# Mutating an antibody Fv against a Pantoea LprI family protein

The starting design was an antibody Fv with no confidently predicted pose on its target, a lysozyme inhibitor LprI family protein from Pantoea (possibly one domain of it). All structures and binding effects here were computed, and none was measured.

Target sequence: MYGSQKKLGEQYAGIVVDTQRNWLKFRDGQCHLEAFAAKEGSNPYDFTTNLCIYRMDTERTAVLKLLPY

Starting design: VH: QVQLQQPGAELVKPGASVKLSCKASGYIPTFYFIHWVKQRPGHGLEWIGEILTDLGLANYNEKIQKKATLTADKSSSTAFMQLSSLTSEDSAVYYCARGNVIGSLTVWGAGTTVTVSS VL: DILLTQSPAILSVSPGERVSFSCRASQSVGSDLHWYQQRTNGSPRLLIKYVSTRASGIPSRFSGSGSGTDFTLSINSVESEDIANYYCQQDYSPPITFGSGTKLEIK

Co-folded model of the target and the binder:
């Protein structure tokens, strides 16, 4: 019983890490699209990108809080 | 704009443990990985692992005997790596790094030089 | 693990010459290949991300090319400040791995 719970916990954590890695790729792509009209590396680009990241991270936090454990 | 601050040096005895810190400053997204990289004198770069700081979940290089335990303190924006059962082979510079985009490491700390000697 | 083999181990060139660094992956890494510069006593510095995109602040003399398993970093006119070790890195598949490095020397 204890060993099977530990194995399931490790498998679950691995899935969370993999899922979050893929979500970060999506977030970064989305924020690139939202900032596309500005020159990469410029202040308007950075400003738009940071606002986009903040919005998406806030939304993602709410979703992750629904996960078990 | 993001900076990673690491202590410069740690001198430790064989068999001991050390806990290395990596403090992030500047704008920090909620979700990001902090990576840890080892470099022995005269050697290249070796990835130790990564930690997803908001959730405290770590992933390690499975090819390396487990020496490291990665943790994070979200309230202080600090990631930690504890190295245990130190030997002379653990003497190295240990870098922390992160990127604005997953997979590339755009920000590096200055590194902590760990010296293990009797 | 994906092995990144860099060749040669040492490149010796004169100032102003073009130099190319080779990185070969043991399997395809798509475009998830990045290049770093590390000067003596310095931290690694990102030069090129995703094969060919220069990182912010990197001079235009640096460029990258390649695909799949064979990648090249080039400096079209070497300057004395370019003396350093150069590493490739993949993040296509865990674990993240770095190449063995190529040291650039000026004759």
């Amino acid at each position: 019983m204890y060993g099977s719970q530990k194995k399931l916990g490790e498998q679950y954590a691995g899935i969370v890490v993999d899922t979050q890695r893929n979500w970060l790729k999506f977030r970064d792509g989305q924020c690139h699209l939202e900032a596309f009209a500005a020159k990469e590396g410029s202040n308007p680009y950075d400003f738009t990108t940071n606002l986009c990241i903040y919005r998406m991270d806030t939304e993602r936090t709410a979703v992750l809080k629904l996960l078990p454990y | 704009q993001v900076q990673l601050q690491q202590p410069g040096a740690e001198l430790v005895k064989p068999g001991a443990s050390v806990k290395l810190s990596c403090k992030a400053s500047g704008y920090i997204p909620t979700f990001y990985f902090i990576h840890w990289v080892k470099q022995r004198p005269g050697h290249g770069l070796e990835w130790i692992g990564e930690i997803l700081t908001d959730l405290g979940l770590a992933n390690y290089n499975e090819k390396i005997q487990k020496k490291a335990t990665l943790t994070a303190d979200k309230s202080s924006s600090t990631a930690f790596m504890q190295l245990s059962s130190l030997t002379s082979e653990d003497s190295a510079v240990y870098y922390c790094a992160r990127g604005n985009v997953i997979g590339s490491l755009t920000v590096w700390g200055a590194g902590t030089t760990v010296t293990v000697s009797s | 693990d994906i092995l990144l083999t860099q060749s040669p181990a040492i490149l010796s060139v004169s100032p102003g010459e073009r130099v190319s660094f080779s990185c070969r992956a043991s399997q395809s890494v798509g475009s998830d290949l990045h290049w770093y510069q590390q000067r003596t006593n310095g931290s690694p510095r990102l030069l090129i991300k995703y094969v060919s995109t220069r990182a912010s602040g990197i001079p235009s003399r640096f460029s990258g090319s390649g695909s799949g398993t064979d990648f090249t970093l080039s400096i079209n006119s070497v300057e004395s400040e370019d003396i350093a070790n150069y590493y490739c890195q993949q993040d296509y598949s865990p674990p993240i791995t770095f190449g063995s490095g190529t040291k650039l020397e000026i004759k």

Antibody residues are marked HC (heavy chain) or LC (light chain) and numbered sequentially along each chain; unmarked residues belong to the target. Each variant was made from, and compared with, the best design so far, called the incumbent.

## 1. HC positions 101, 102 and 103

The variant with HC V to N at position 101, I to G at 102 and G to F at 103 showed essentially unchanged predicted binding. In its model, HC N101 packed against D28, the HC G102 backbone hydrogen-bonded to D28, and HC F103 lay against R21 and L24. These CDR-H3 contacts brought no clear advantage, and the starting design remained the incumbent.

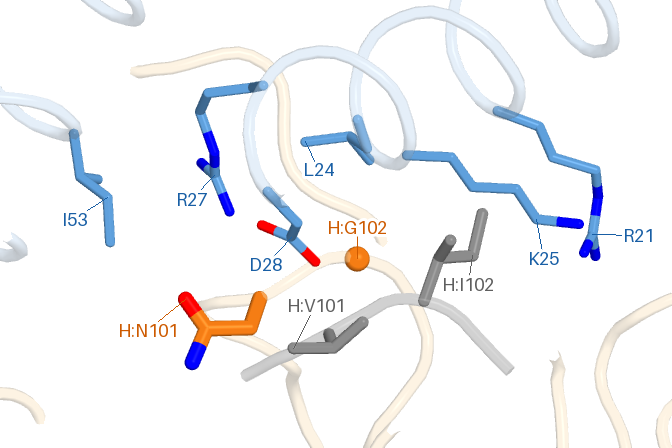
HC V to N at 101 and I to G at 102 near target L24 and D28, with old side chains gray, new ones orange and target residues blue. Throughout, dashed lines are the polar contacts of just the one model drawn; the description keeps to bonds found in a majority of the models.

## 2. HC positions 30, 52 and 55

Mutating HC T to L at position 30, L to P at 52 and L to F at 55 was predicted to be unfavorable. Neither design had a reliable pose, so no contact explained the effect of these CDR-H1 and CDR-H2 changes.

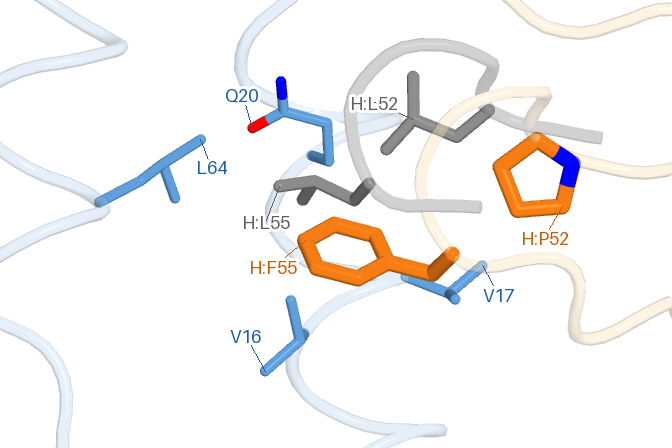
HC L to F at 55 and L to P at 52, with target V16, V17 and Q20.

## 3. HC positions 30 and 50

With HC T to H at position 30 and E to Q at 50, the modelled variant seemed to bind less strongly than the incumbent. The pair added an imidazole to CDR-H1 and removed a negative charge from CDR-H2, but placement stayed too uncertain to interpret either.

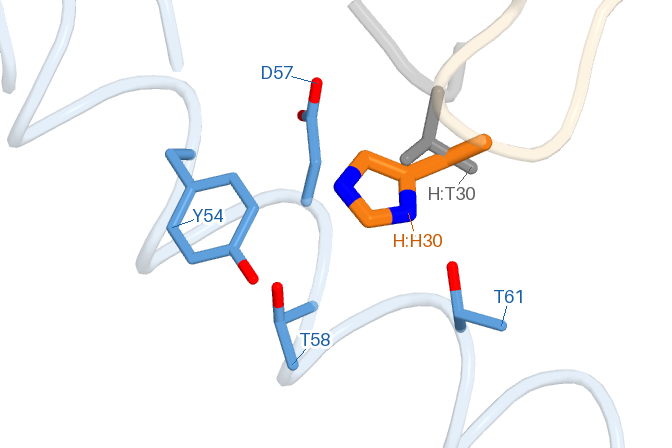
HC T to H at 30, with target Y54, D57 and T61.

## 4. HC positions 33, 59 and 102

The variant carrying HC F to Y at position 33, N to T at 59 and I to V at 102 showed about the same computed binding. HC Y33 rested on L24, and HC T59 grazed V17. HC V102 packed against K25 and D28 and made a backbone hydrogen bond to D28, as glycine had in variant 1. The mutations were not retained.

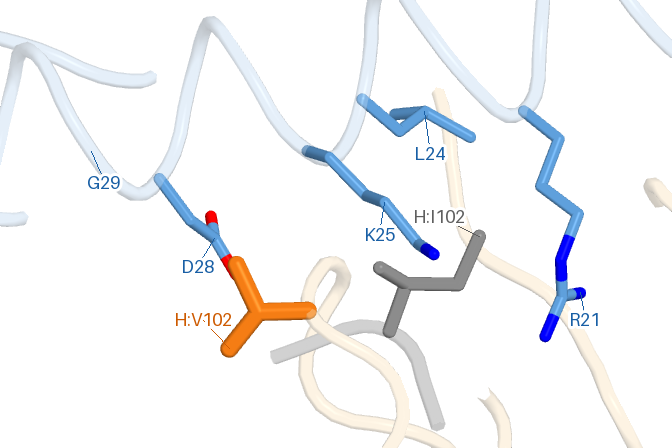
HC I to V at 102, with target K25 and D28.

## 5. HC positions 29 and 50

Changing HC P to K at position 29 and E to D at 50 was unfavorable in the prediction. This removed a backbone restraint from CDR-H1 and shortened an acidic side chain in CDR-H2. No dependable pose emerged to show which mattered.

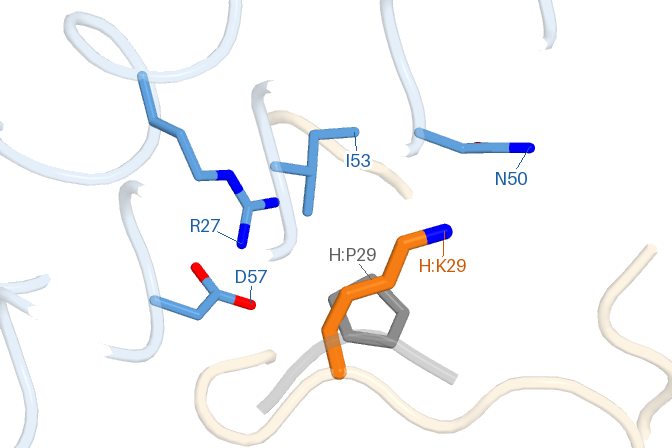
HC P to K at 29, with target N50, I53 and D57.

## 6. HC positions 29, 33 and 101

With HC P to I at position 29, F to V at 33 and V to T at 101, predicted binding appeared weaker than the incumbent's. All the new residues were beta-branched, and an aromatic ring was lost, but the unresolved pose left the cause open.

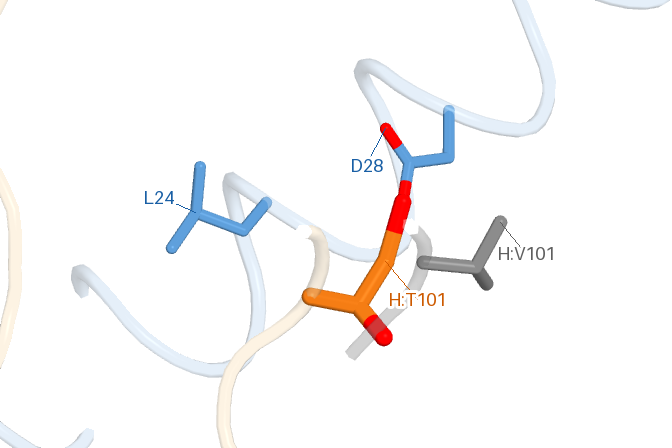
HC V to T at 101, with target L24 and D28.

## 7. HC positions 55, 57 and 102

The variant with HC L to I at position 55, L to V at 57 and I to F at 102 showed poorer predicted binding. These exchanges among hydrophobic residues left the Fv without a settled position, so contacts offered no explanation.

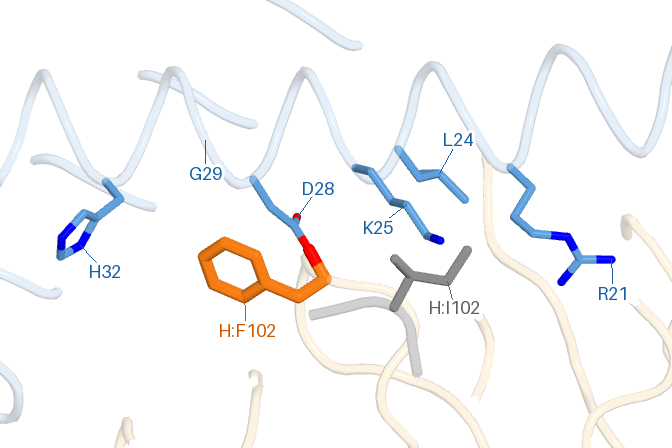
HC I to F at 102, with target K25, D28 and H32.

## 8. HC positions 30, 52 and 101

Mutating HC T to K at position 30, L to E at 52 and V to N at 101 was predicted to be strongly favorable. A defined pose now appeared. HC K30 packed against D57 and T61 and formed a backbone hydrogen bond to D57, HC E52 lay against Q20, and HC N101 brushed D28.

Polar side chains plausibly suited these polar partners, and lysine may have complemented the charge of D57, although no salt bridge was seen. No mutation was tested alone, and HC N101 had brought no clear gain as part of variant 1. All three were carried forward in the new incumbent.

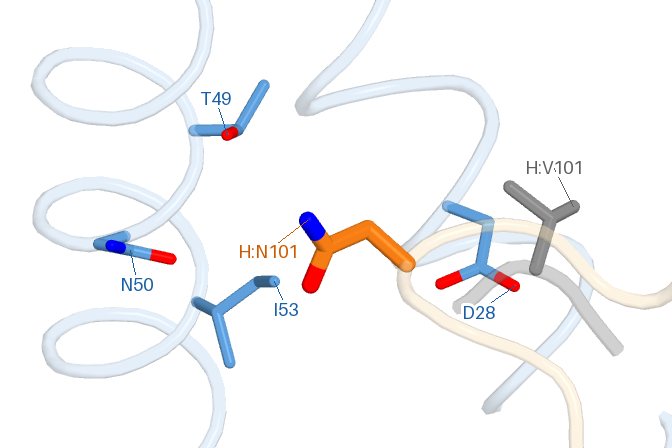
HC V to N at 101 near target D28 and N50, with the old binder laid onto the new pose.

## 9. HC positions 27, 31 and 32

With HC Y to N at position 27, F to I at 31 and Y to L at 32, the variant seemed in the model to bind far less strongly. In the incumbent, HC F31 packed against W23, D57, R60, T61 and L64, with a backbone hydrogen bond to R27. HC Y27 rested on N50, while HC Y32 only skimmed L24. Stripping these rings from CDR-H1 left no reliable pose, suggesting that the loop served as an anchor.

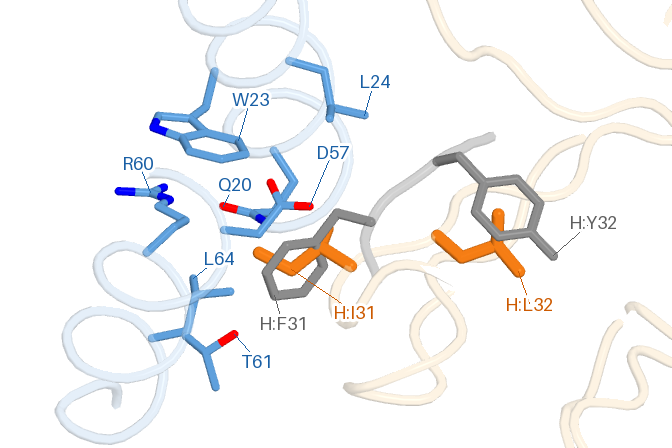
HC F to I at 31 and Y to L at 32, with target W23, L24 and R60.

## 10. HC positions 31 and 35

The variant with HC F to N at position 31 and H to R at 35 showed much poorer computed binding. The pose again became uncertain. Asparagine probably could not replace the phenyl ring against W23 and L64. HC H35 had lightly touched R21, so arginine there may also have introduced charge repulsion.

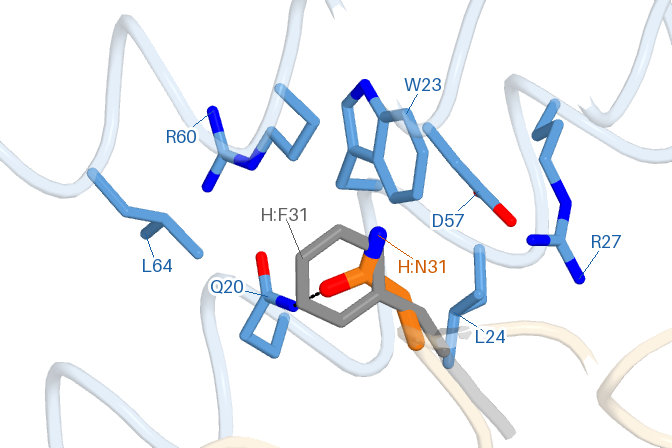
HC F to N at 31, with target W23, R60 and L64.

## 11. HC positions 31 and 57

Changing HC F to P at position 31 and L to V at 57 was predicted to be strongly unfavorable. No dependable pose remained. Proline removed the ring beside W23 and may have distorted the backbone that bonded to R27. Valine also shortened HC L57, which had made hydrophobic contact with V16 and V17.

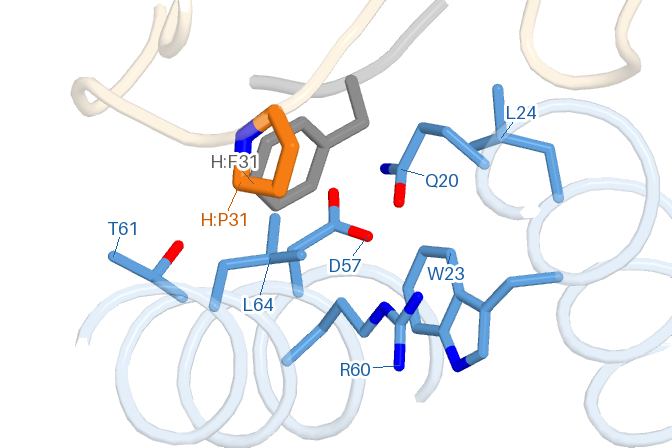
HC F to P at 31, with target W23, R60 and L64.

## 12. LC positions 94 and 96

With LC P to V at position 94 and I to L at 96, the variant was predicted to bind more strongly than the incumbent. LC P94 had made no consistent contact, whereas LC V94 packed against R21, perhaps along the aliphatic part of the arginine. LC position 96 touched R21 only lightly before and after, making valine the likelier contributor. Both CDR-L3 mutations were carried forward.

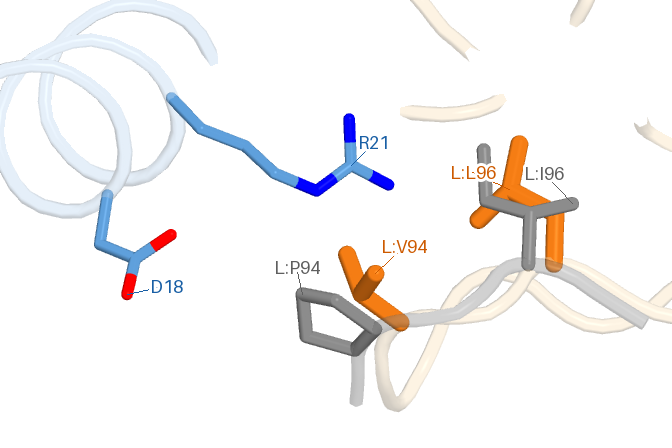
LC P to V at 94 and I to L at 96, with target D18 and R21.

## 13. HC positions 27, 32 and 100

The variant with HC Y to H at position 27, Y to F at 32 and N to Y at 100 showed little change in predicted binding. Packing on N50 faded to a light touch with HC H27, and HC F32 skimmed L24 as tyrosine had. HC Y100 grazed R27 as well as D28, and HC N101 gained a backbone hydrogen bond to D28. Small gains and losses may have cancelled, and the incumbent stood.

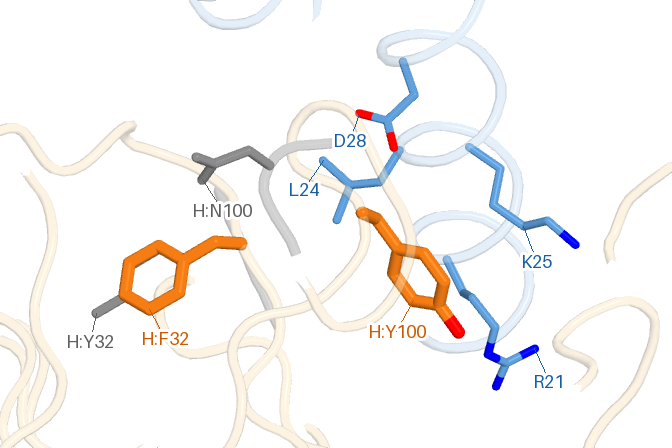
HC N to Y at 100 and Y to F at 32 near target L24 and D28, with the old binder laid onto the new pose.

## 14. HC positions 102 and 103, LC position 96

Mutating HC I to G at position 102 and G to F at 103, with LC L back to I at 96, was strongly favorable in the prediction. HC I102 had only brushed D28, whereas HC G102 hydrogen-bonded to it through the backbone. HC F103 packed against R21, L24 and K25, where glycine had made no lasting contact. HC F33 gained packing on Q20, and LC position 96 remained marginal to R21.

The new ring plausibly covered the leucine and the hydrocarbon stems of the basic residues. Both HC mutations had appeared in variant 1 without clear benefit, so their value may have depended on changes adopted since. This variant became the incumbent.

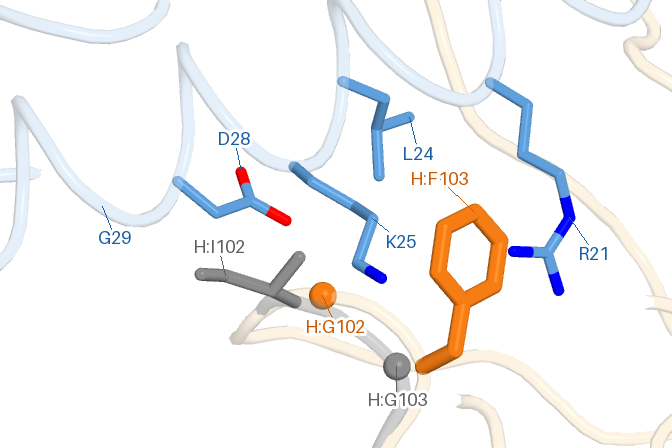
HC I to G at 102 and G to F at 103, with target R21, L24, K25 and D28.

## 15. HC positions 50 and 103

With HC E to Q at position 50 and F to W at 103, modelled binding seemed far weaker than the incumbent's. HC E50 had packed against R21 and formed a salt bridge with it, while neutral HC Q50 scarcely reached it. HC W103 lost the packing on R21, L24 and K25 and merely grazed D28, perhaps because the indole was too large. Either loss could have driven the decline.

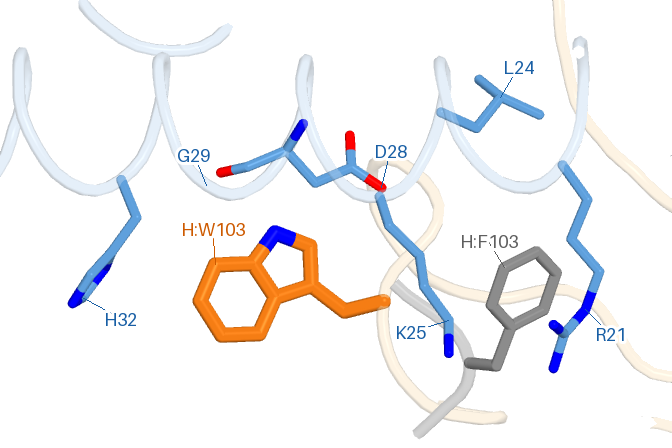
HC F to W at 103, with target R21, L24, K25 and D28.

## 16. HC positions 31 and 101, LC position 96

The variant with HC F to E at position 31, HC N to D at 101 and LC I to W at 96 showed much poorer predicted binding. It could not be placed reliably. Carboxylates replaced the ring beside W23 and D57 and the amide near D28 and H32, possibly repelling the target's aspartates. Tryptophan may also have crowded R21, which LC I96 had only brushed.

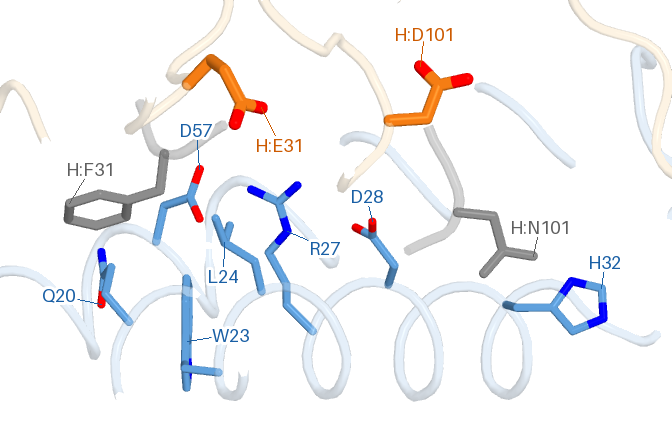
HC F to E at 31 and N to D at 101, with target W23, D28 and D57.

## 17. HC positions 31, 102 and 103

Changing HC F to L at position 31, G to K at 102 and F to E at 103 was computed to be strongly unfavorable. HC L31 kept the packing on W23, D57 and R60 and the backbone bond to R27, added one to D57, and lost L64. HC K102 packed against D28 without the earlier hydrogen bond, and HC E103 found no stable partner despite the nearby basic residues. Packing of HC E50 on R21 and HC L55 on Q20 also disappeared. Since leucine preserved much of its site, the CDR-H3 changes may have cost more.

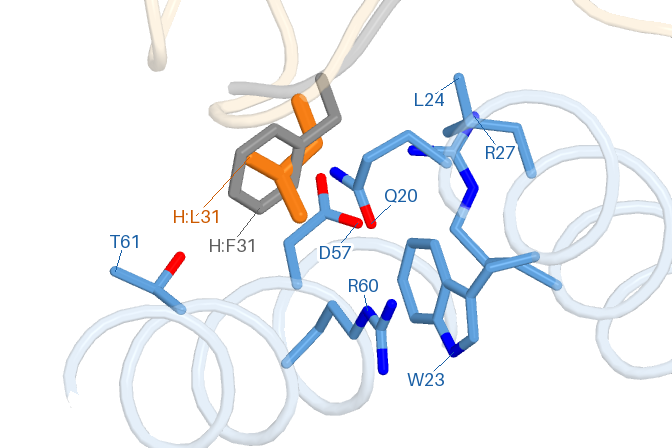
HC F to L at 31, with target W23, R27, D57 and R60.

## 18. HC positions 27, 50 and 55

With HC Y to N at position 27, E to Y at 50 and L to A at 55, the variant was predicted to bind far less strongly. The mutations removed the side chains that had packed on N50, salt-bridged R21 and packed on Q20, respectively. The pose became uncertain, and their separate effects could not be resolved.

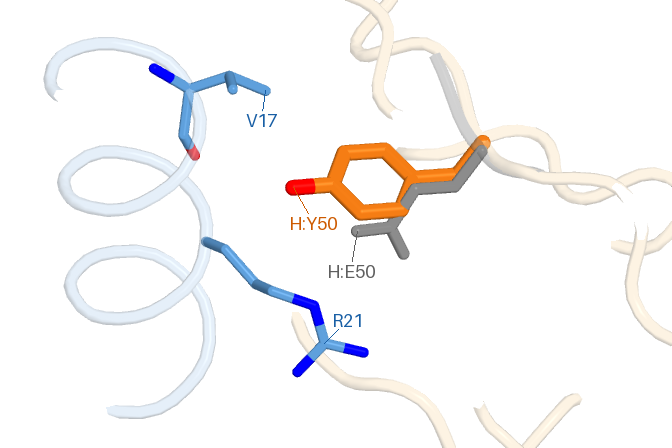
HC E to Y at 50 near target V17 and R21, with the variant laid onto the earlier design's pose.

## Final design and target preferences

Variant 14 was the best design, with a confidently modelled interface and far better predicted binding than the start. It differed from the start in HC K30, E52, N101, G102 and F103 and LC V94.

Final design: VH: QVQLQQPGAELVKPGASVKLSCKASGYIPKFYFIHWVKQRPGHGLEWIGEIETDLGLANYNEKIQKKATLTADKSSSTAFMQLSSLTSEDSAVYYCARGNNGFSLTVWGAGTTVTVSS VL: DILLTQSPAILSVSPGERVSFSCRASQSVGSDLHWYQQRTNGSPRLLIKYVSTRASGIPSRFSGSGSGTDFTLSINSVESEDIANYYCQQDYSVPITFGSGTKLEIK

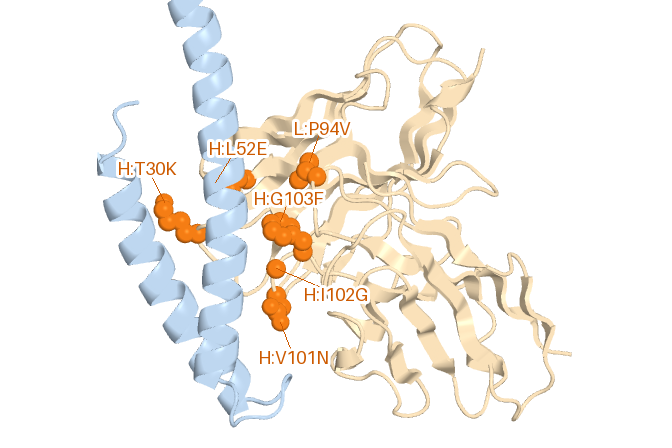
The whole final complex, with the target pale blue, the binder pale orange and side chains that differ from the start as orange spheres.

The predictions favored hydrophobic packing on a largely helical surface, supported by complementary charges. Phenylalanine suited HC position 31 against W23, D57, R60 and L64, position 33 against V17, Q20, R21 and L24, and position 103 against R21, L24 and K25. Aliphatic residues extended the packing, with HC L55 on Q20, HC L57 on V16 and V17, and LC V94 on R21. At the margins, HC Y27 met N50, HC E52 met Q20 and HC N59 met V17.

The favored design made salt bridges from HC E50 to R21, from LC D32 and D91 to K25, and from framework LC K49 to E40. Backbone hydrogen bonds linked HC K30 to D57, HC F31 to R27 and HC G102 to D28.

The predictions argued against replacing HC F31 or E50, and against tryptophan or glutamate in place of HC F103. Every such variant fared worse, although each also carried other mutations.